# An antibody Fv against a HicA family toxin

The target is a HicA family toxin from a type II toxin-antitoxin system of Gammaproteobacteria. Every structure and effect described here is a prediction, with no binding measurements behind it.

Target sequence: MNAKLDIQKTIEQLQQRKTNLCCEEVKSLLQSLGFEVRDGNRGGHKIFVHRGLPSFLSSSFNCGHGKNPEIKPAYIGKIIQVLKQYHDELEAYLEKTS

Starting design: VH: EVQLQQSGPELVQPGASVKISCKTSGYDFEDYQMHWVKQSHGKSLEWIGGINAFYERASYKQSFKDKATLTVDKSSSTAYMELNSLTSEDSAVYYCATDTFEYWGQGTLVTVSA VL: DILLTQSPAILSVSPGERVSFSCRASQSIDGLFHWFQQRINGSPRLLIEYLDDLLSGIPSRFSGSGSGTDFTLTINSVESEDIADYYCQQSNFNHMTFGSGTKLEIK

Computed backbone of the complex, before any changes:
């Protein structure tokens, strides 16, 4: 599978569904690109990191309350910015691991 | 319990260098990035840079690229910041902090004598 | 860089009063906005992440709000342990900046 196309498709999904994405969907999309998602200190708080992106430090989002809650659009915007900014490193990682 | 323990205060002469340590415990050191923050007396907080502990790769705020050097020692779970060519403008408290700033060290006071 | 201006520099209130801290950004922020508390001789403490998400262990009397360029931290009923400096922070892209700070004093 073409790593550049996979990243582009993920960004498009996030953009198109920005106000209608649930926590588990966002977690799965990040994990499919090699991100590790873990719980923070409070309920719903998620931290994501990527060991294949030397320049990326970390970021976070909050899942809200309830079963598979929707994520605030501001967090989706942040995630899109991470994917765009670290695109070249992410593409190189995905090509190596596929 | 996550803990960040910084090295003690430093009194140094202008032109010298100082290396501050931040020893961590209570989490997997390579899973978290480490940030460094400067707080001058009576002033706000200023982000210096951060280091990816897994790759040992640092990124810096532009104004600190020639001032600070960030490193890690994975075997001791310790992060370091070296400040070079010290001047009175470098006198401050310096903090280490994890990922999204949930955990902070106690701060290291650096005083550069006139 | 995004400049964060906090006003006023000092708030002096009585216990039990409601207080609001103002932070204004030099350009619009998409909710990547946070609040910190720093008590005397202490390290900064993250209170609120992403506008209004309280961290675990933070009293419910604290709340955050705002959009665009204007952001507010509110303490519903001030207690003596709330004496501290308060800082706003933005984390858009790779550029983190902190506000100038507001000191809370109890009369």
């Amino acid at each position: 599978m073409n790593a550049k196309l996979d990243i582009q498709k993920t960004i498009e999904q996030l953009q198109q569904r920005k106000t209608n994405l649930c926590c588990e969907e966002v977690k799965s999309l990040l994990q499919s690109l090699g991100f590790e998602v873990r719980d923070g200190n409070r309920g719903g708080h998620k931290i994501f990191v990527h060991r294949g992106l030397p320049s990326f430090l970390s970021s976070s989002f909050n899942c809200g309350h309830g079963k598979n809650p929707e994520i605030k659009p501001a967090y989706i915007g942040k995630i899109i910015q991470v994917l765009k900014q670290y695109h070249d490193e992410l593409e190189a990682y995905l090509e190596k691991t596929s | 319990e996550v803990q960040l323990q910084q090295s003690g205060p430093e009194l140094v002469q202008p032109g010298a260098s100082v290396k501050i340590s931040c020893k961590t415990s209570g989490y997997d050191f390579e899973d978290y990035q480490m940030h460094w923050v400067k707080q001058s007396h009576g002033k706000s907080l200023e982000w210096i840079g951060g280091i990816n502990a897994f790759y040992e790769r640092a990124s810096y705020k532009q104004s600190f690229k020639d001032k600070a050097t960030l490193t890690v020692d994975k075997s001791s779970s310790t992060a370091y910041m070296e400040l070079n060519s010290l001047t009175s403008e470098d006198s401050a408290v310096y903090y280490c902090a994890t990922d999204t700033f949930e955990y902070w060290g106690q701060g290291t006071l650096v005083t550069v004598s006139a | 860089d995004i400049l964060l201006t906090q006003s006023p520099a000092i708030l002096s209130v009585s216990p039990g009063e409601r207080v609001s801290f103002s932070c204004r950004a030099s350009q619009s922020i998409d909710g990547l906005f946070h609040w910190f508390q720093q008590r005397i001789n202490g390290s900064p403490r993250l209170l609120i992440e992403y506008l209004d998400d309280l961290l675990s262990g933070i009293p419910s009397r604290f709340s955050g709000s705002g959009s665009g360029t204007d952001f507010t931290l509110t303490i519903n009923s001030v207690e003596s342990e709330d004496i501290a400096d308060y800082y706003c922070q933005q984390s858009n892209f790779n550029h983190m900046t902190f506000g100038s700070g507001t000191k809370l004093e109890i009369k």

Binder residues carry H: for the heavy chain or L: for the light chain, numbered sequentially along each, and target residues have no prefix.

The starting heavy chain rests on the target's loops: H:Phe54 and H:Tyr55 against Arg51, H:Arg57 against Pro54, H:Gln33 against Leu57 and H:Tyr103 against Asn41. The light chain covers a helix, with L:Tyr50 on Tyr75, L:Leu32 on Lys78 and L:Phe93 on Gln81. L:Glu49 forms a salt bridge with Arg42, while L:Asp52 and L:Asp53 pair with Lys72.

Each candidate is built on the working design, the best so far, and compared with it.

## H:arginine 57 to lysine and L:aspartate 53 to tyrosine

This candidate is inferior by the score. Previously H:Arg57 lay against Pro54, and L:Asp53 paired with Lys72 and hydrogen-bonded to Tyr75. Tyrosine cannot supply that negative charge, but the candidate has no reliably modelled placement, so neither swap can be singled out.

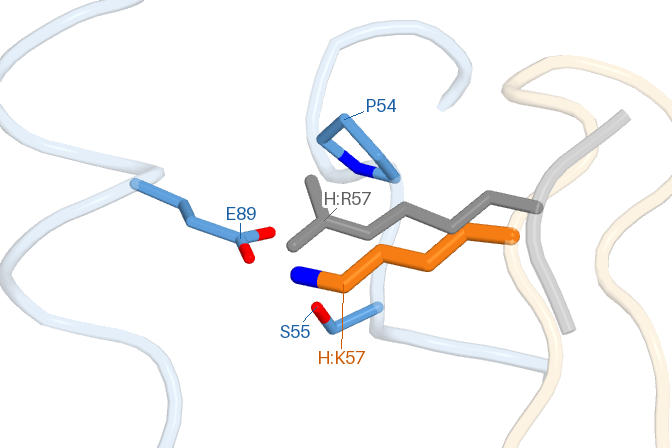
H:arginine 57 to lysine, overlaid on the earlier pose near Pro54, Ser55 and Glu89, with the old side chain gray, the new one orange and target residues blue. The close-ups each come from a single predicted structure, whose polar contacts are dashed; the discussion ignores those that don't recur across predictions.

## H:glutamine 33 to tyrosine and H:aspartate 99 to glutamate

The pair is predicted to destabilize the complex. H:Gln33 packed against Leu57, and H:Asp99 grazed Ile47 and Ser58. Both replacements are larger and might crowd this patch, though the modelled pose is too uncertain to tell. The starting design stays.

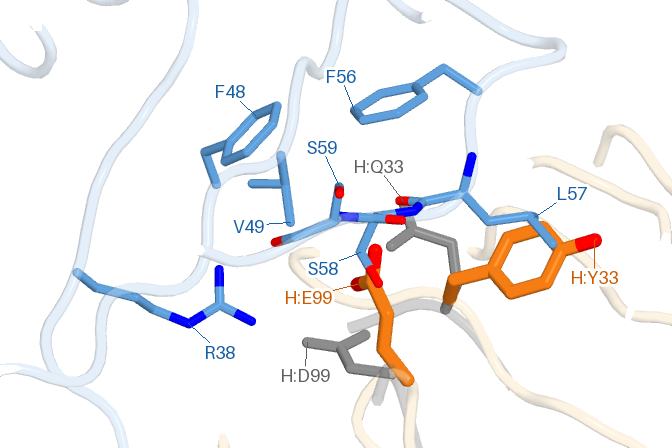
H:glutamine 33 to tyrosine and H:aspartate 99 to glutamate, overlaid on the earlier pose near Arg38, Phe48, Val49, Leu57 and Ser58.

## H:glutamate 102 to aspartate and L:asparagine 92 to tryptophan

This candidate is predicted to bind far more tightly and becomes the working design. Neither old residue had a lasting target contact. Now H:Asp102 in CDR-H3 forms a salt bridge with Arg42. L:Trp92 in CDR-L3 lies over Ala74 and Gly77, and backbone hydrogen bonds link it to Lys78 and Gln81.

Alanine and glycine leave a helix surface exposed, which plausibly suits a broad, flat ring. The salt bridge and the new packing arrive together, so their shares of the gain are unknown.

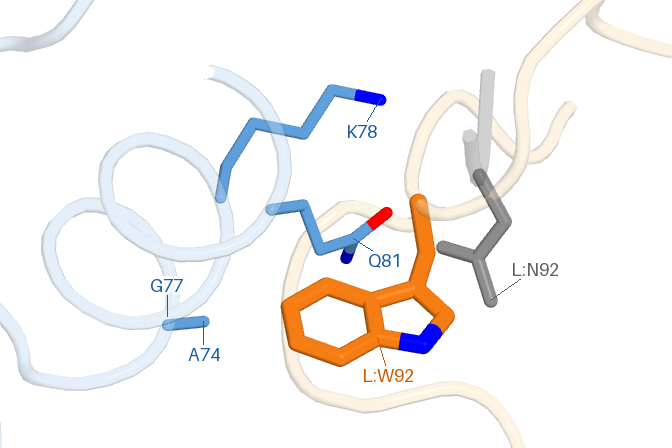
L:asparagine 92 to tryptophan, with Ala74, Gly77, Lys78 and Gln81.

## H:glutamine 33 to alanine and H:alanine 58 to threonine

Superior by the score, this pair is carried forward. H:Ala33 still touches Leu57 but gives up the glutamine's hydrogen bond to Ser58, and position 58 of the heavy chain makes no consistent contact in either form. Elsewhere, H:Asp31 gains a backbone hydrogen bond with Arg38. A smaller residue at H:33 may let CDR-H1 settle, although the threonine could also contribute.

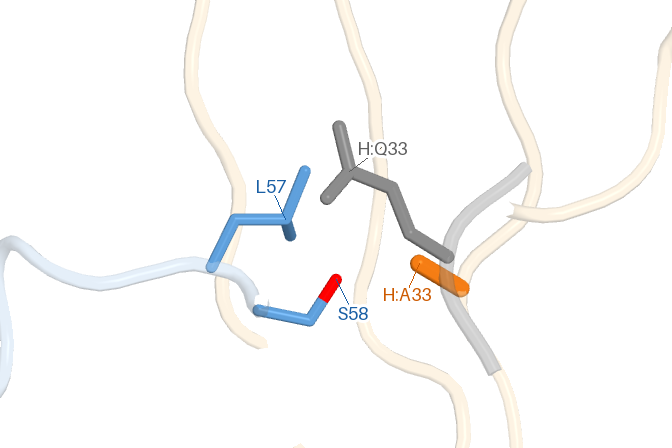
H:glutamine 33 to alanine, with Leu57 and Ser58.

## H:isoleucine 51 to methionine and L:glutamate 49 to aspartate

Weaker binding is predicted, and the swaps are dropped. H:Met51 only brushes Leu57, as isoleucine did. The framework residue L:Asp49 keeps the salt bridge to Arg42 but loses glutamate's hydrogen bond to His45. Being one carbon shorter, it may be unable to reach both partners.

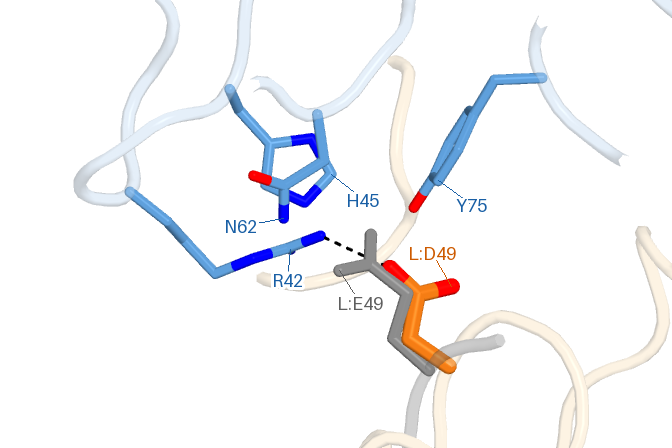
L:glutamate 49 to aspartate, with Arg42, His45, Asn62 and Tyr75.

## H:glycine 50 to serine and L:asparagine 94 to tryptophan

The candidate scores as inferior and is set aside. H:50 remains in marginal contact with Leu57. L:Trp94 spreads across Gln81, Val82, Gln85 and Tyr86, replacing asparagine's hydrogen bonds to Lys78 and Gln85. The extra packing may not repay those polar bonds, or the serine may disturb the heavy chain, where H:Ala33 leaves Leu57.

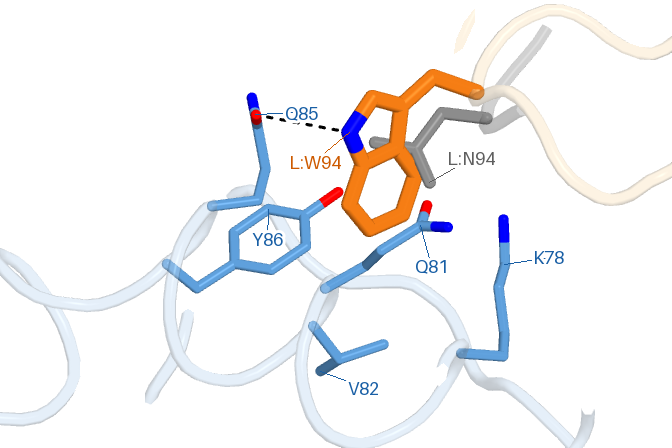
L:asparagine 94 to tryptophan, with Lys78, Gln81, Val82, Gln85 and Tyr86.

## H:arginine 57 to histidine

This single swap is predicted to stabilize the complex and joins the working design. Arginine hydrogen-bonded to the backbone of His50, Arg51 and Leu53 while resting on Arg51 and Pro54. Histidine keeps that packing, adds Leu53, and bonds to the backbone of Leu53 and Phe56. Its compact ring probably fits this loop with less flexibility to lose, and it removes a full positive charge beside Arg51.

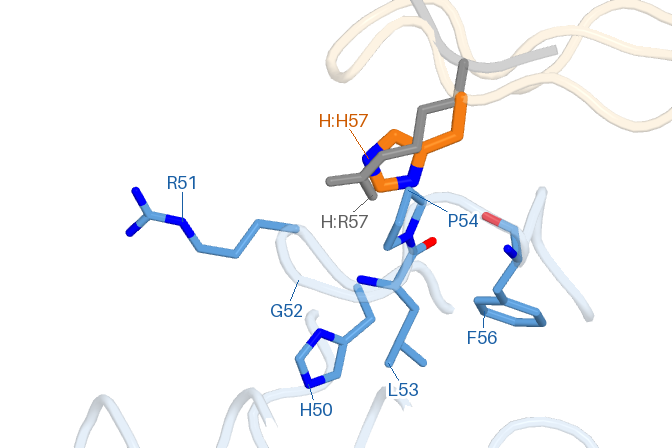
H:arginine 57 to histidine, with His50, Arg51, Leu53, Pro54 and Phe56.

## L:glutamate 49 to histidine and L:tyrosine 50 to proline

The resulting Fv is expected to bind more weakly and is not kept. L:Glu49 engaged Arg42 and His45, whereas histidine merely skims Tyr75. L:Tyr50 covered Lys72, Ala74 and Tyr75 and hydrogen-bonded to the Ala74 backbone, all of which proline gives up. Losing either the charge or the aromatic cover could account for the result.

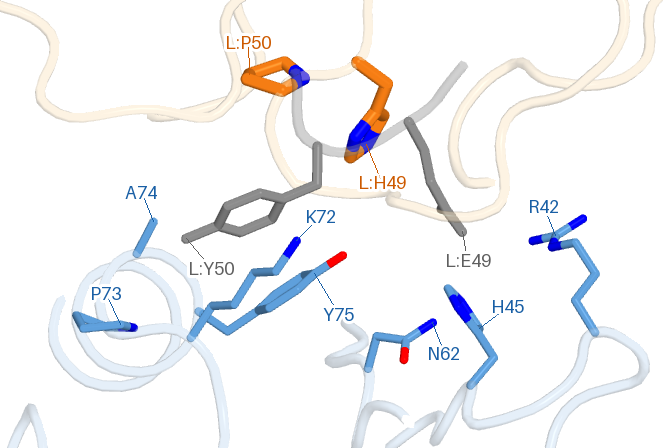
L:glutamate 49 to histidine and L:tyrosine 50 to proline, with Arg42, His45, Lys72, Ala74 and Tyr75.

## H:phenylalanine 54 to glutamate and H:tyrosine 55 to phenylalanine

Tighter binding is predicted, and both CDR-H2 swaps are adopted. H:Phe54 had no stable contact in the working design, while glutamate forms a salt bridge with Arg38, despite the like charge of nearby Glu36. H:Phe55 lacks the hydroxyl that bonded to Glu36, keeps His50 and Arg51, and picks up Val49. The pair seems to match an acid to a base and a nonpolar ring to a nonpolar neighbor.

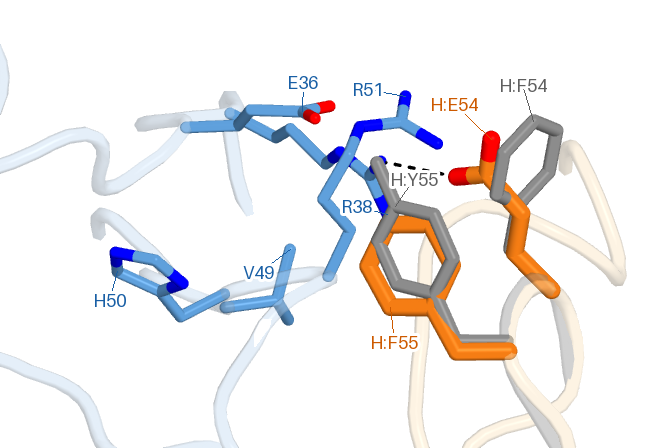
H:phenylalanine 54 to glutamate and H:tyrosine 55 to phenylalanine, with Glu36, Arg38, Val49, His50 and Arg51.

## H:aspartate 31 to glutamate and L:phenylalanine 33 to leucine

These swaps are predicted to destabilize the complex and are discarded. H:Glu31 keeps aspartate's packing and backbone hydrogen bond with Arg38. L:33 has no regular target contact before or after, yet L:Tyr50 and L:Trp92 both lose interactions with Ala74. The phenylalanine may support those residues from within the light chain.

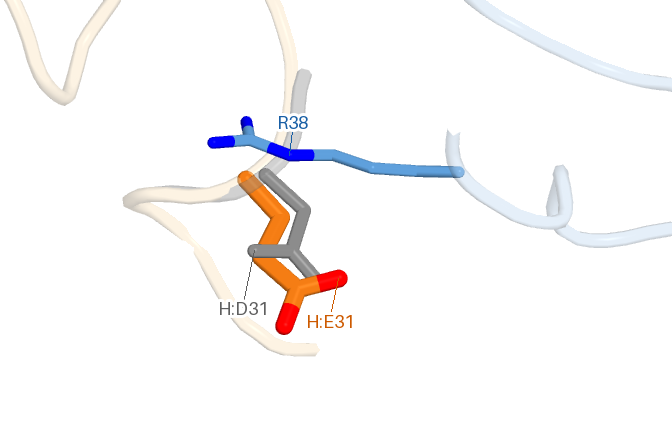
H:aspartate 31 to glutamate, with Arg38.

## H:aspartate 28 to threonine and H:aspartate 31 to glutamate

By the score, this candidate is about level with the working design, which stays. H:28 remains clear of the target, and H:Glu31 meets Arg38 as aspartate did. H:Tyr32 loses its contact with Gly40 at no evident net cost.

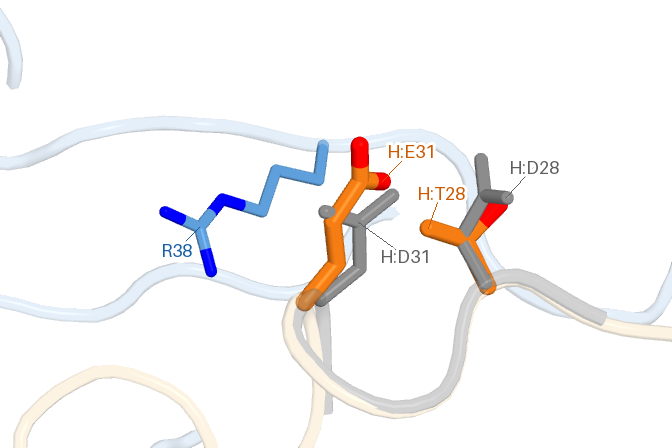
H:aspartate 28 to threonine and H:aspartate 31 to glutamate, with Arg38.

## H:tyrosine 103 to isoleucine and L:aspartate 30 to tryptophan

The model predicts weaker binding, so neither swap is retained. H:Ile103 scarcely reaches Asn41, which the tyrosine packed against. L:Trp30 lies on Lys18 and Gly77, giving up aspartate's salt bridge with Lys18 and its contact with Ala74. L:Trp92 also leaves Ala74, suggesting that two large rings compete for this surface.

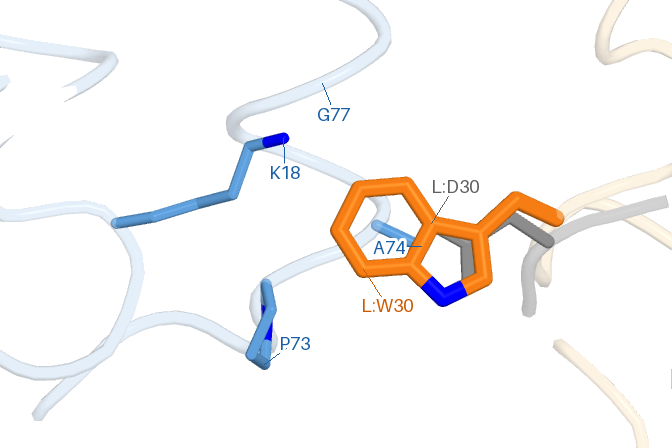
L:aspartate 30 to tryptophan, with Lys18, Pro73, Ala74 and Gly77.

## H:aspartate 31 to glutamate and H:asparagine 52 to leucine

Predicted binding is essentially unchanged, and the working design stands. H:Glu31 again preserves the Arg38 contacts. H:Asn52 packed on Leu57 and hydrogen-bonded to its backbone, while leucine turns to Val49 instead. Together with a new salt bridge between H:Glu54 and Arg51, this packing may offset the lost bond.

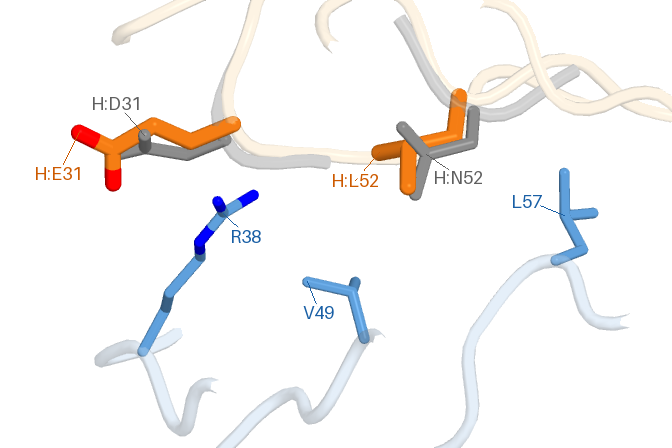
H:aspartate 31 to glutamate and H:asparagine 52 to leucine, with Arg38, Val49 and Leu57.

## H:aspartate 31 to glutamate

Alone, this swap scores about the same and is not adopted. Both acids pack against Arg38 and share a backbone hydrogen bond with it, an arrangement apparently indifferent to the extra carbon. This points to L:Leu33 as the likelier cause of the earlier loss when the two were combined.

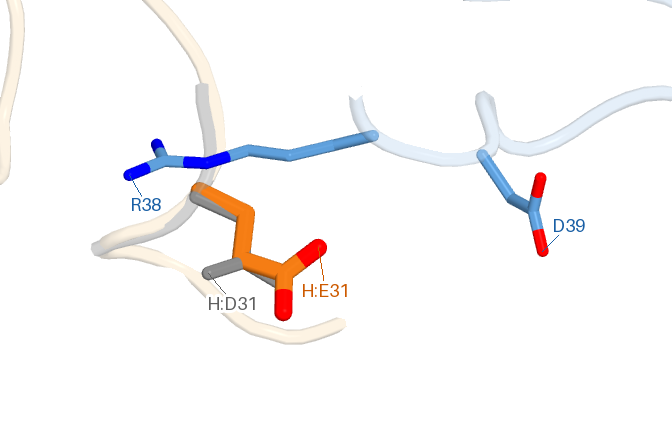
H:aspartate 31 to glutamate, with Arg38 and Asp39.

## H:asparagine 52 to leucine and H:threonine 100 to serine

The complex is predicted to be about as stable as before, so the working design is kept. H:Leu52 again trades Leu57 for Val49. H:Ser100 maintains threonine's hydrogen bond to Arg42, suggesting that the hydroxyl matters more than the methyl group.

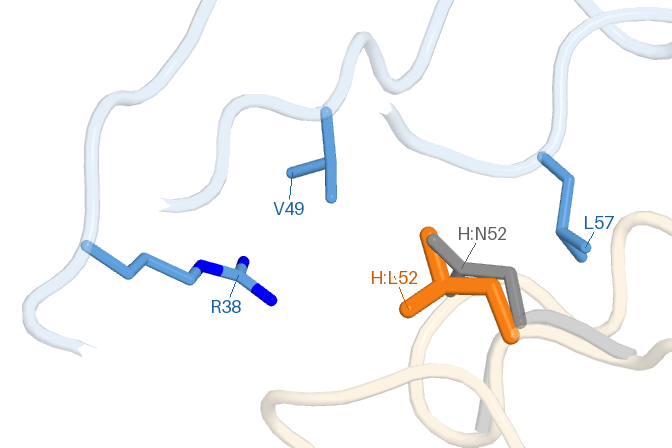
H:asparagine 52 to leucine, with Arg38, Val49 and Leu57.

## H:glycine 50 to alanine and L:tryptophan 92 to glutamine

This candidate is far inferior by the score and is rejected. L:Gln92 makes only a glancing contact with Gln81, surrendering the tryptophan's packing on Ala74, Gly77 and Gln81 and both backbone hydrogen bonds. H:Ala50 gains contact with Leu57 as H:Asn52 and H:Ser59 lose their packing there. Uncovering the helix is the likelier cause, though crowding at H:50 cannot be excluded.

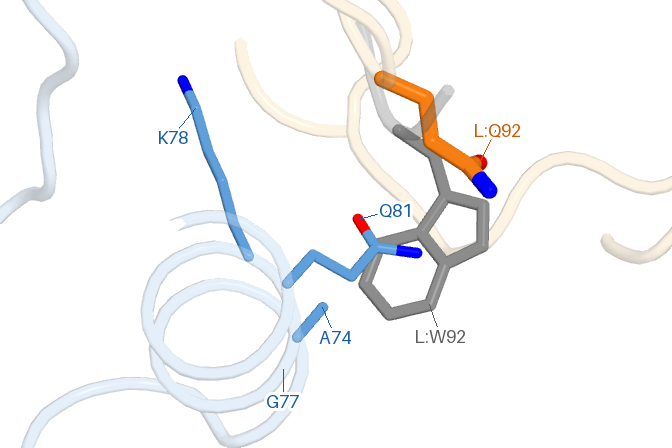
L:tryptophan 92 to glutamine, with Ala74, Gly77, Lys78 and Gln81.

## L:phenylalanine 93 to asparagine

The swap is predicted to weaken binding and is left out. Phenylalanine only grazed Lys78 and Gln81, and asparagine grazes Lys78 and Gln85, so direct contacts explain little. L:Asp30 loses Ala74 and L:Leu32 loses Tyr75, hinting that the ring helps position the neighboring CDR-L1.

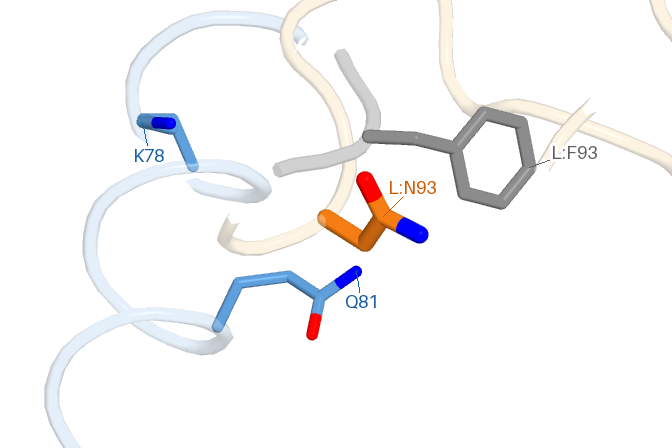
L:phenylalanine 93 to asparagine, with Lys78 and Gln81.

## H:tyrosine 27 to valine and H:serine 59 to aspartate

The score shows little difference, and the working design is unchanged. H:27 stays at the fringe of Asn41. H:Asp59 loosens serine's packing on Leu57 to a light touch there and at Ser55. Both positions appear fairly tolerant.

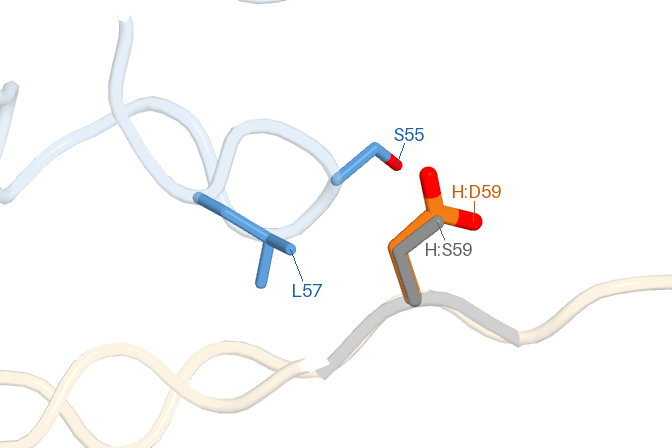
H:serine 59 to aspartate, with Ser55 and Leu57.

## The final design

The best design carries H:Ala33, H:Glu54, H:Phe55, H:His57, H:Thr58, H:Asp102 and L:Trp92. It is predicted to bind far more tightly than the start, with a confidently modelled interface.

Final sequence: VH: EVQLQQSGPELVQPGASVKISCKTSGYDFEDYAMHWVKQSHGKSLEWIGGINAEFEHTSYKQSFKDKATLTVDKSSSTAYMELNSLTSEDSAVYYCATDTFDYWGQGTLVTVSA VL: DILLTQSPAILSVSPGERVSFSCRASQSIDGLFHWFQQRINGSPRLLIEYLDDLLSGIPSRFSGSGSGTDFTLTINSVESEDIADYYCQQSWFNHMTFGSGTKLEIK

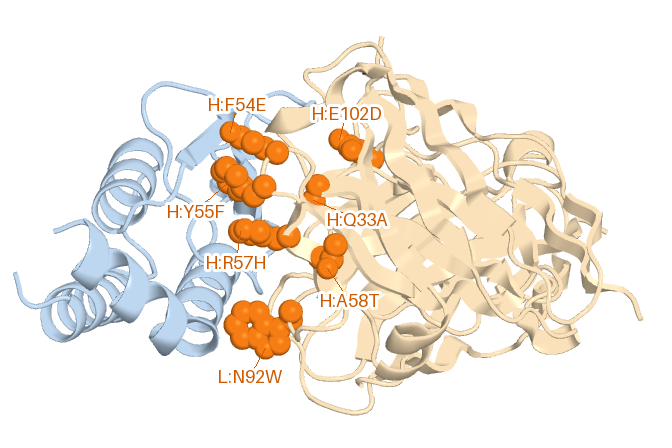
The final complex, with the target pale blue, the binder pale orange and side chains that differ from the start as orange spheres.

## What this target wants from a binder

On the helix, the predictions favor aromatic cover: L:Trp92 over Ala74 and Gly77, and L:Tyr50 over Lys72, Ala74 and Tyr75, with the small, polar L:Asn94 bonding to Lys78 and Gln85. They favor acids opposite the basic residues: H:Asp102 and L:Glu49 at Arg42, H:Glu54 at Arg38, L:Asp53 at Lys72 and L:Asp30 at Lys18. Around Val49 to Leu57, they favor a nonpolar ring at H:55, histidine at H:57 and small residues at H:33 and H:50.

The predictions argue against removing the rings at L:50 and L:92, shortening or neutralizing L:Glu49, and adding tryptophan at L:30 or L:94, though all these changes came paired with other swaps. They also favor keeping L:Phe93 and probably L:Phe33, which hardly meet the target but may support the residues that do.